Target: HPt domain-containing protein

Target sequence: MFSSGSSEVNEDSDPSHPGSVDDSTGLPVVPLAEHPILDLAEFQLLEDQVDNPLIARTFAGDFAKLWVKRYEILATAVERGDVAAALNAVLSLRTSSIMVGGVRLAVLAAQLEERIRKSELREARPLLKEVAECGHLTVQELKDSYVLRND

Starting binder sequence: MSLLKILLSFRKGRLPAHKILELKKQKKIDKESFENLKVLAKDLFGSNSVKIKSKDGGKVTIEIDEENKTVKVKVEDGNYSESFELKLSKQ

Predicted structure:
């Protein structure tokens, strides 16, 4: 179990340690409400990691534009008990949320992913509501920030 | 540890060379990582390739071959350089 940036809750890995990092998200292990809705430093990291910052901003724009449709695909898969489809959709959500800087949404997606992997779809339903609410807020903050603001 | 998790960790700092060598020795990639990397490449880069620089100047290039079910990985970090291929496994 490491106290450094190399972390895992199962393999490499303690929420009692300062600086513990969740393997699923690469984010600090802290209470959900301590994660901001949008972390602009995380998005700025993406801008610096790709050859052209426009690539990152196009990705964020698509994230916001397609959010409702992508949520509906995930929710429908969970509601009909399609574990494979639900897993595919939630993994995509977790990854894209991390990249765009939607860090609270990324943590929620990781929690939902765990339930889906265990086929605990009854416990997944309340998390779907939190994902929907957090996703809406994430899209709104992207639109209100320099990332997507019309100015 | 999967390639996807290594990539997400790499963004934030130095590449863990020992974990890259472990992955190279395994020669396999799990289905979850393969599918997620395909989605990431499509959504972020509009292609079958992921190209990410770390904040410390390292680079990872991941090229996905869906037809052959393989992933080519190239890692550069200072004088460190590795290039290898992983094949999709069911486990």
């Amino acid at each position: 179990m490491f106290s450094s940036g190399s972390s895992e809750v199962n393999e490499d890995s303690d929420p009692s340690h300062p600086g513990s990092v969740d393997d699923s998200t690469g984010l600090p292990v802290v209470p959900l409400a301590e994660h901001p809705i949008l972390d602009l430093a995380e998005f700025q990291l993406l801008e610096d990691q790709v050859d052209n910052p426009l690539i990152a901003r196009t990705f964020a724009g698509d994230f916001a534009k397609l959010w409702v449709k992508r949520y509906e695909i995930l929710a429908t898969a969970v509601e009909r008990g399609d574990v494979a489809a639900a897993l595919n959709a939630v993994l995509s959500l977790r990854t894209s949320s991390i990249m765009v800087g939607g860090v609270r949404l990324a943590v929620l997606a990781a929690q939902l992913e765990e339930r889906i992997r265990k086929s605990e779809l009854r416990e997944a339903r309340p998390l779907l509501k939190e994902v929907a609410e957090c996703g809406h807020l994430t899209v709104q903050e992207l639109k209100d920030s320099y990332v997507l603001r019309n100015d | 540890m999967s390639l996807l998790k290594i990539l997400l960790s790499f963004r934030k700092g130095r590449l863990p060379a020992h974990k890259i060598l472990e992955l190279k020795k395994q020669k396999k990639i799990d289905k979850e990582s393969f599918e997620n990397l395909k989605v990431l490449a499509k959504d972020l880069f509009g292609s079958n390739s992921v190209k990410i620089k770390s904040k410390d100047g390292g680079k990872v290039t991941i090229e996905i071959d869906e037809e052959n079910k393989t992933v080519k990985v190239k890692v550069e970090d200072g004088n460190y350089s590795e290039s290898f291929e992983l094949k999709l496994s069911k486990q």

All structures and binding effects described here were predicted by computation, and none was measured.

## Variant 1

L44→Q + S54→T made the modelled interaction much weaker, and no reliable bound arrangement was found. In the starting design, L44 on the binder's third helix lay against target L46, I55 and F59, while S54 only grazed target Q49. Putting a polar amide into that hydrophobic patch was the likelier cause.

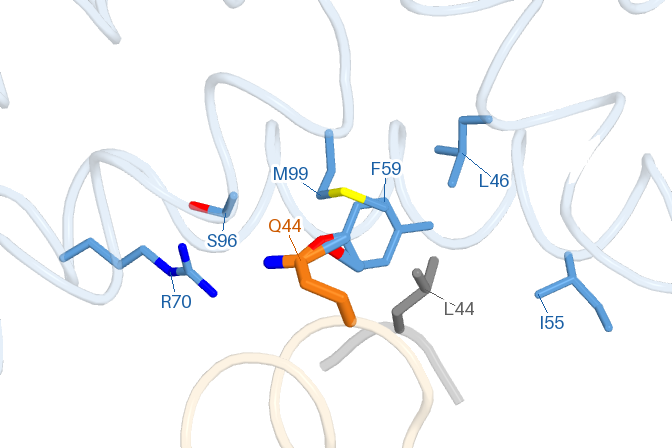
L44→Q near target L46, I55 and F59, with the old side chain gray, the new one orange and target residues blue. Only one of the repeated predictions is pictured each time, with dashes for its possible hydrogen bonds; only those that persist from model to model count as bonds in the text.

## Variant 2

With V39→T + I52→L, the modelled interaction got stronger, and this became the working design. Both positions kept their contacts, 39 lightly with target S92 and 52 with target Q49. Elsewhere, binder R11 gained hydrogen bonds to the backbone of target E42 and I98 and packing against I98, while losing its own backbone bond to Q49. The benefit may therefore have been indirect.

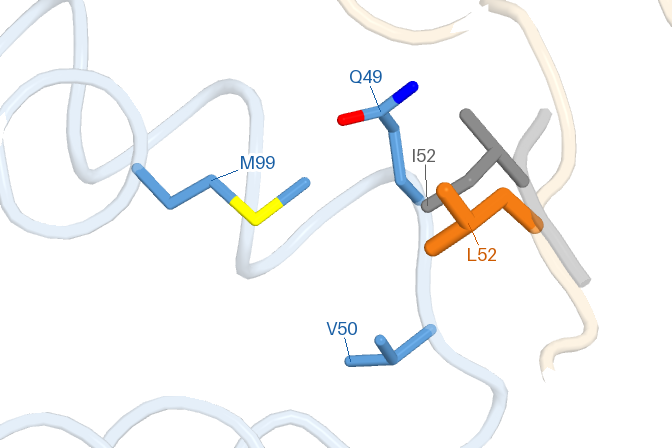
I52→L beside target Q49, V50 and M99.

## Variant 3

G13→V + E35→K + N36→R + L40→Y weakened the modelled interaction sharply. Binder N36 had hydrogen-bonded to target T95, whereas arginine lost that bond and brought positive charge near target R117. L40 had touched target T95 and M99, but the larger tyrosine kept only M99. The binder shifted, and its D43 lost a salt bridge to target R70.

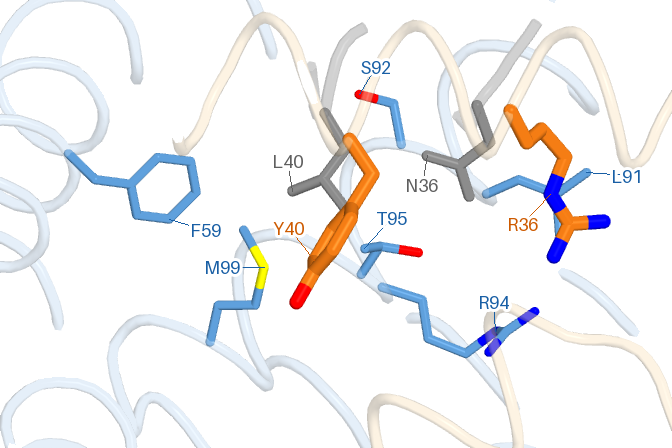
N36→R + L40→Y with target L91, T95 and M99.

## Variant 4

The modelled interaction was weaker after F10→M + K12→A + L44→I + K51→S. Alanine removed K12's salt bridge to target E42 and its packing against target L45, a plausible cost. Isoleucine at 44 kept target F59 but traded L46 and I55 for M99. New contacts elsewhere, including a salt bridge from binder K59 to target D51, did not compensate.

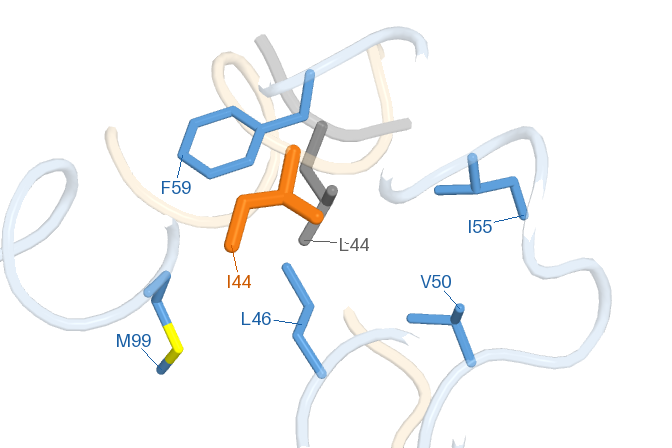
L44→I among target L46, I55, F59 and M99.

## Variant 5

E35→L + D43→N + L44→F + F45→W gave a far weaker modelled interaction, with no dependable placement of the binder. Asparagine removed the charge that D43 had paired with target R70. The larger rings at 44 and 45 may also have crowded the hydrophobic surface formed by target L46, V50, I55 and F59.

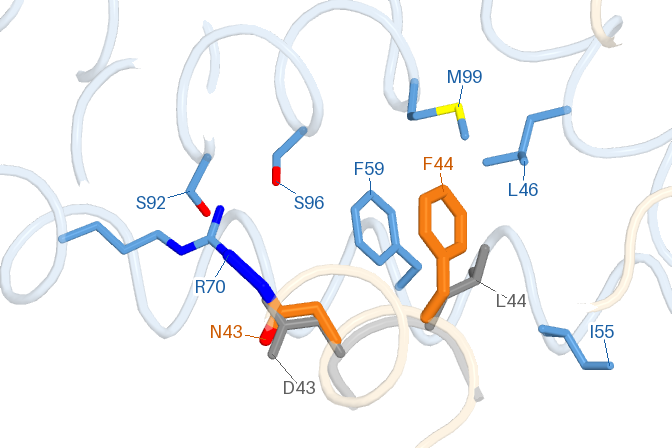
L44→F + D43→N near target L46, I55, F59 and R70.

## Variant 6

G13→V + N36→R + L40→Y + L52→I left the modelled interaction much weaker. As in variant 3, positions 36 and 40 both lost contact with target T95, and this time binder L8 also came off target I98. Position 13 made no lasting contact, so the repeated result pointed toward the two bulky side chains, without separating them.

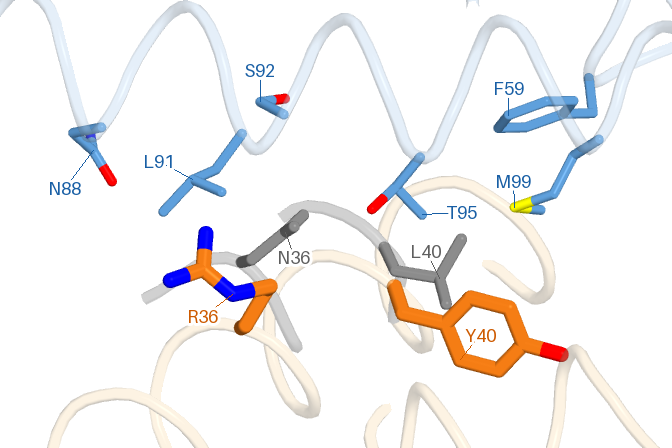
N36→R + L40→Y around target L91, S92, T95 and M99.

## Variant 7

A large drop in the modelled interaction followed N36→E + L40→I. Glutamate gave up the hydrogen bond to target T95 for a salt bridge with target R94, while isoleucine kept leucine's partners. The binder moved, and its L8 and R11 lost their contacts with target I98. The new charge pair apparently came at the expense of the wider fit.

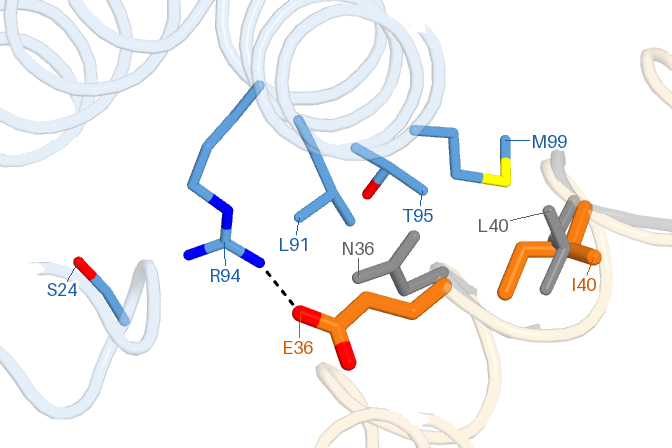
N36→E + L40→I near target R94, T95 and M99, with the old binder laid onto the new pose.

## Variant 8

L4→F + I6→V + L7→F + N36→S strengthened the modelled interaction, and all four changes entered the working design. Serine kept the hydrogen bond to target T95 while giving up packing against target L91, suggesting that a small polar group was enough here. Binder F4 brushed target R94, T95 and I98, and binder T39 settled against target S92. Positions 6 and 7 made no lasting contact, and no single change could be credited.

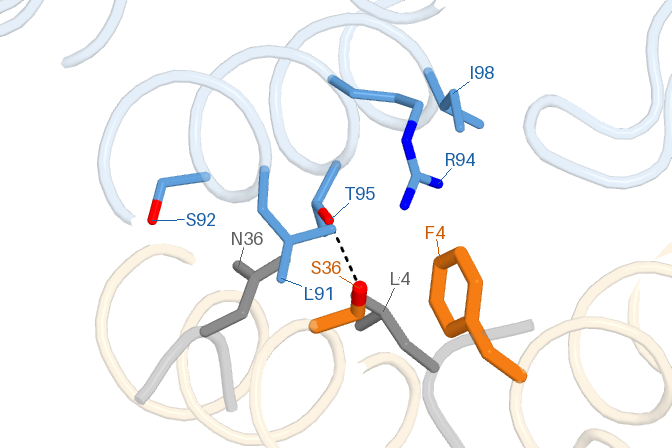
N36→S + L4→F beside target L91, R94, T95 and I98.

## Variant 9

After E35→Y + L40→K, the modelled interaction was far weaker and the binder's position was uncertain. E35 had only skimmed target L91, but L40 had rested on target T95 and M99. Lysine there would probably bury a charge without a partner, which is costly because the charge must shed its water.

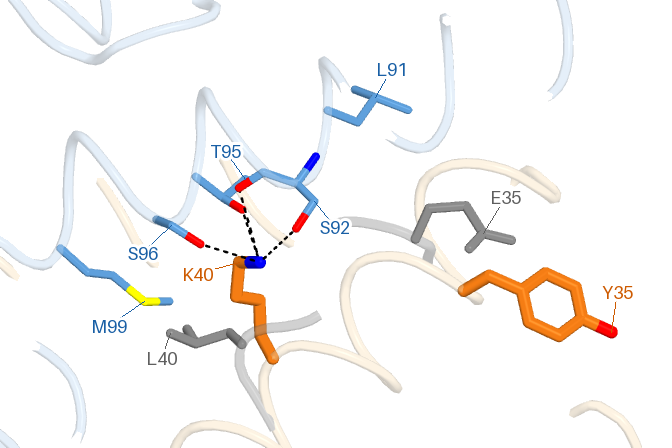
L40→K + E35→Y near target L91, T95 and M99.

## Variant 10

R11→H + S36→I + F45→L + K53→H greatly weakened the modelled interaction. Histidine at 11 kept the bonds to target Q49 but lost the salt bridge to target E42. Isoleucine at 36 could pack against target T95 but not hydrogen-bond to it, and leucine at 45 lost target V50. Binder H53 and K51 gained polar contacts with target D51, evidently too little to offset these losses.

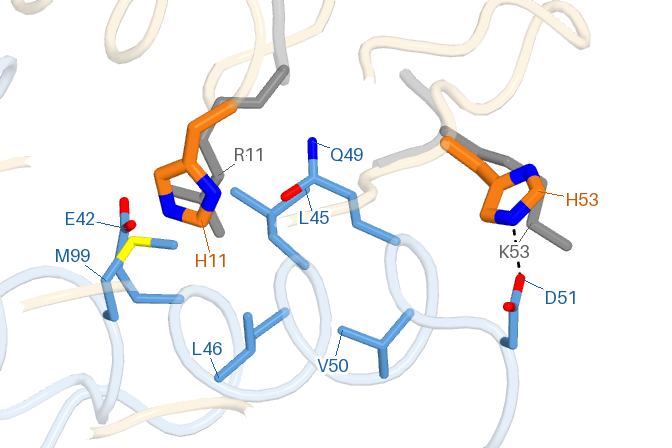
R11→H + K53→H with target E42, Q49 and D51.

## Variant 11

For F4→Y + S36→D + L40→E + F45→M, the modelled interaction was much weaker, and no trustworthy complex emerged. Two acids replaced the serine and leucine that had met target T95 and M99. As with lysine, a charge at 40 seemed poorly suited to this uncharged surface, although losing F45's ring against target V50 and I55 could have contributed.

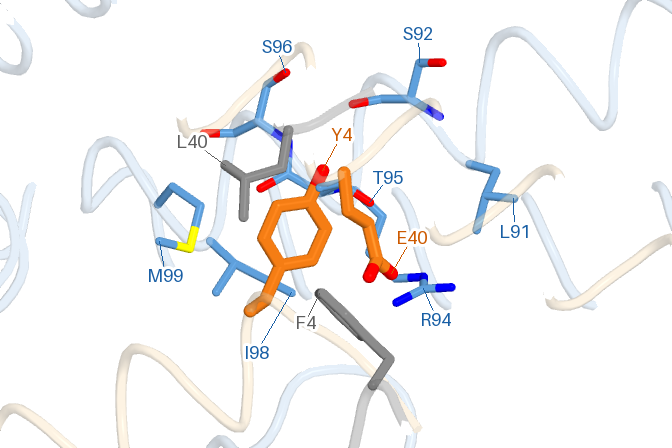
F4→Y + L40→E near target T95, I98 and M99, with the variant laid onto the earlier design's pose.

## Variant 12

The modelled interaction fell steeply with R11→M + E32→N + S36→M + L44→Y. Methionine at 11 kept target M99 but lost the polar contacts with target E42 and Q49. Position 32 lost its salt bridge to target R117, and position 36 its hydrogen bond to target T95. Tyrosine at 44 touched only target F59. The combined loss of polar contacts was a reasonable explanation.

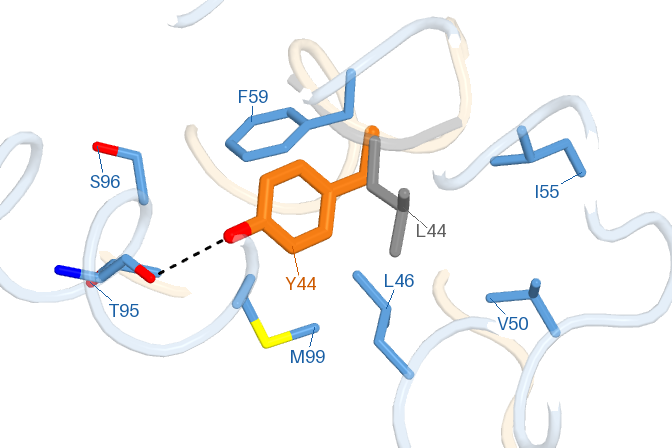
L44→Y beside target L46, I55 and F59.

## Variant 13

L8→K + E32→Q + L44→F + K53→Q produced a much weaker modelled interaction, without a credible binding position. Lysine put a charge where L8 had nestled against target T25 and I98, and glutamine at 32 removed the charge facing target R117. Phenylalanine at 44 accompanied a large loss again, but its own share remained unknown.

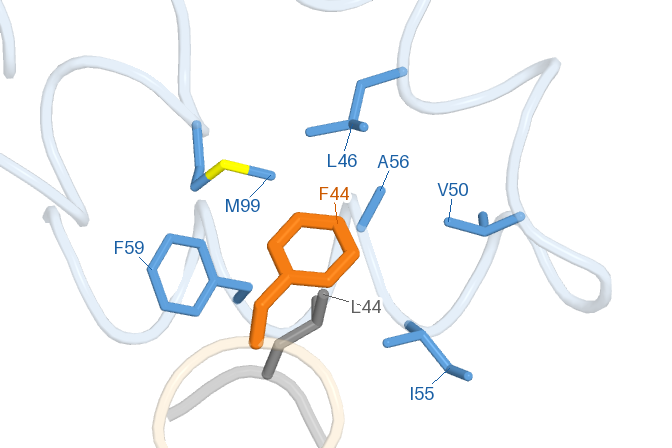
L44→F among target L46, V50, I55 and F59.

## Variant 14

With K5→Q + E32→L + L40→I + L44→K, the modelled interaction became far weaker, and the binder could not be placed reliably. The changes at 5 and 32 removed the charges that had paired with target D23 and R117. Lysine at 44 was a particular suspect, since target L46, I55 and F59 offered nothing to balance its charge.

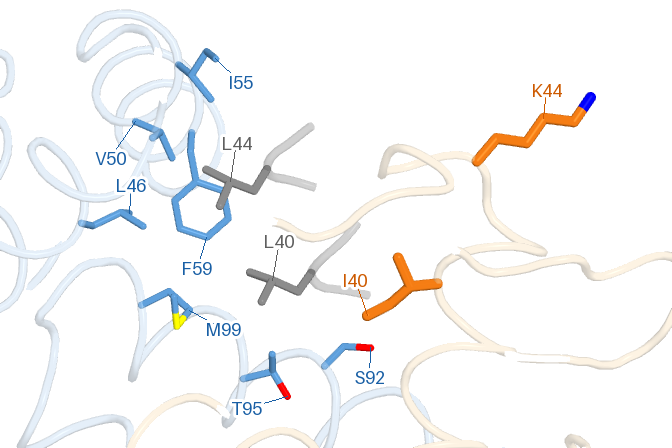
L44→K + L40→I near target L46, I55, F59 and M99, with the variant laid onto the earlier design's pose.

## Variant 15

L44→V + K55→R left the modelled interaction about the same, and neither change was kept. Valine retained target F59 but lost L46 and I55. Arginine at 55 made only light contact with target L45, where lysine had packed, and binder D43 gained a hydrogen bond to target S96. A smaller aliphatic residue was thus tolerated at 44, so losing those two contacts probably did not by itself explain variants 4 and 12.

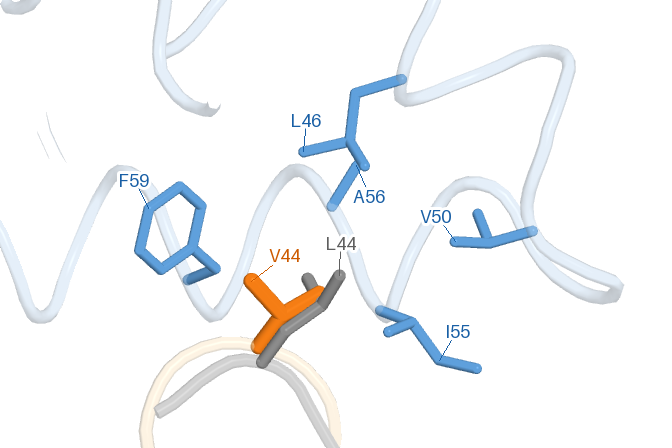
L44→V near target L46, I55 and F59.

## Variant 16

F4→Y + D43→R made the modelled interaction far weaker. Arginine at 43 still lay against target F59, but the salt bridge with target R70 became a meeting of two positive charges. That repulsion was the likeliest cause, though tyrosine at 4 also lost a faint contact with target I98.

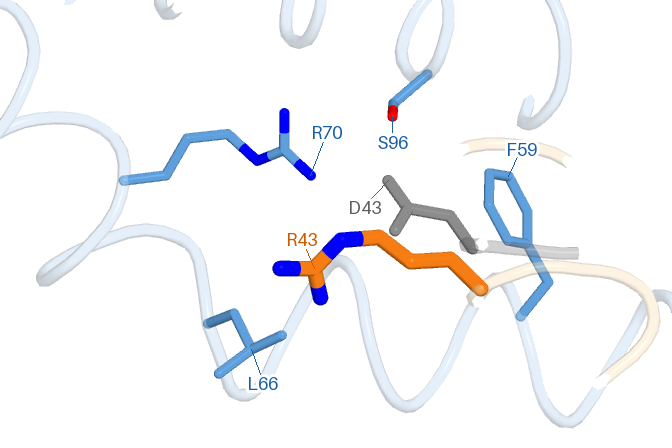
D43→R beside target F59 and R70.

## Variant 17

A much weaker modelled interaction resulted from R11→Y + E32→R + D43→S + L52→P. Tyrosine at 11 lost the bonds to target E42 and Q49, and serine at 43 lost the salt bridge to target R70. Arginine at 32 paired with target E113 but sat near the like charges of target R94 and R117. Proline still touched target Q49, though its missing backbone NH may have disturbed the binder's strand.

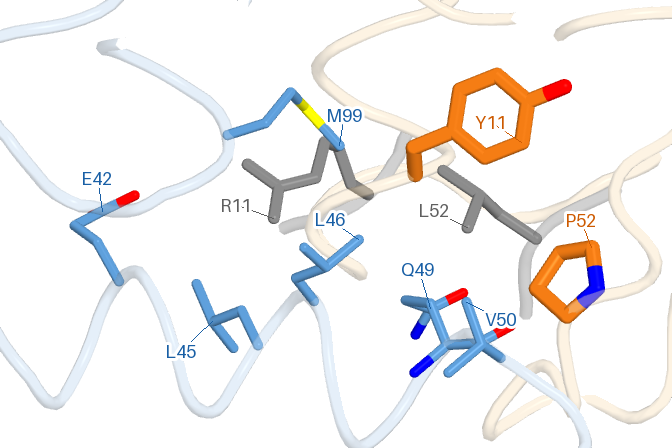
R11→Y + L52→P with target E42, Q49 and M99.

## Variant 18

The modelled interaction grew stronger with K5→S + E32→D + E35→N + G58→A, and these changes were carried forward. Aspartate at 32 kept the salt bridge to target R117 and added packing against target L91, while remaining near the like charge of target E113. N35 still only grazed L91, and A58 made no lasting contact. Binder positions 5 and 11 lost their salt bridges to target D23 and E42, so the contacts did not fully explain the gain.

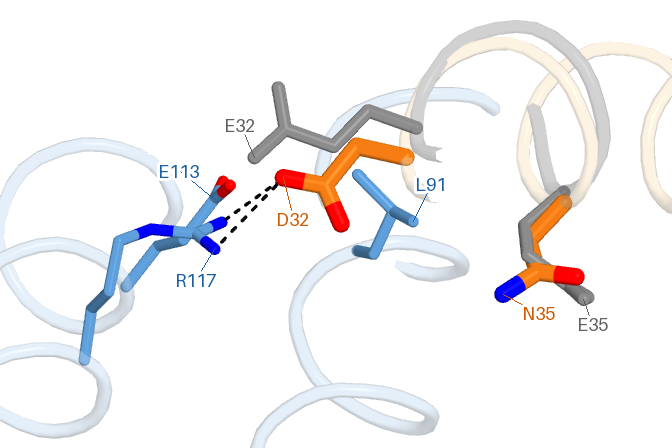
E32→D + E35→N near target L91, E113 and R117.

## The final design and what the target favors

Variant 18, which built on variants 2 and 8, was the best overall. Its modelled interaction was much stronger than the starting design's, and its interface was predicted with confidence.

Final sequence: MSLFSVFLSFRKGRLPAHKILELKKQKKIDKDSFNSLKTLAKDLFGSNSVKLKSKDGAKVTIEIDEENKTVKVKVEDGNYSESFELKLSKQ

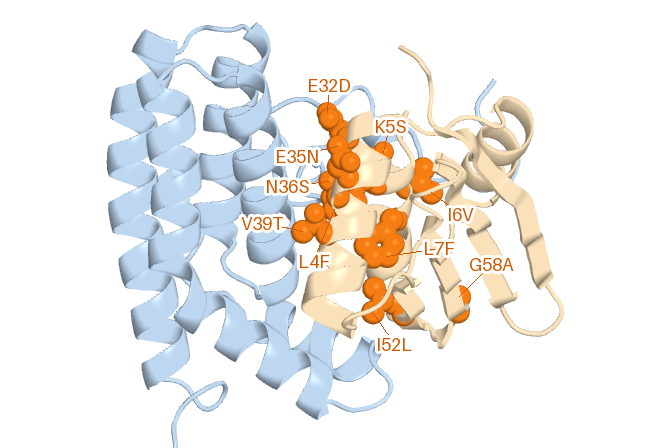
The whole final complex, with the target pale blue, the binder pale orange and side chains that differ from the start as orange spheres.

The predictions favored a hydrophobic center on the binder's third helix: L40 against target T95 and M99, L44 against target L46, I55 and F59, and F45 against target V50 and I55. Every replacement of L40 or F45 came with a large loss, while position 44 tolerated valine. On the same helix, they favored an acid at 43 for target R70, an acid at 32 for target R117, and a small hydrogen-bonding residue at 36 for target T95.

On the binder's first helix, the favored residues were L8 against target T25 and I98, R11 bonding to target Q49, and K12 pairing with target E42. The backbone of binder K53 also held Q49. The salt bridges from positions 5 and 11 appeared dispensable.

Since changes were always tested in groups, these preferences remained inferences. The predictions argued against polar, charged or aromatic residues at 40 and 44, bulky or charged residues at 36, replacing R11, and neutralizing or reversing the acids at 32 and 43.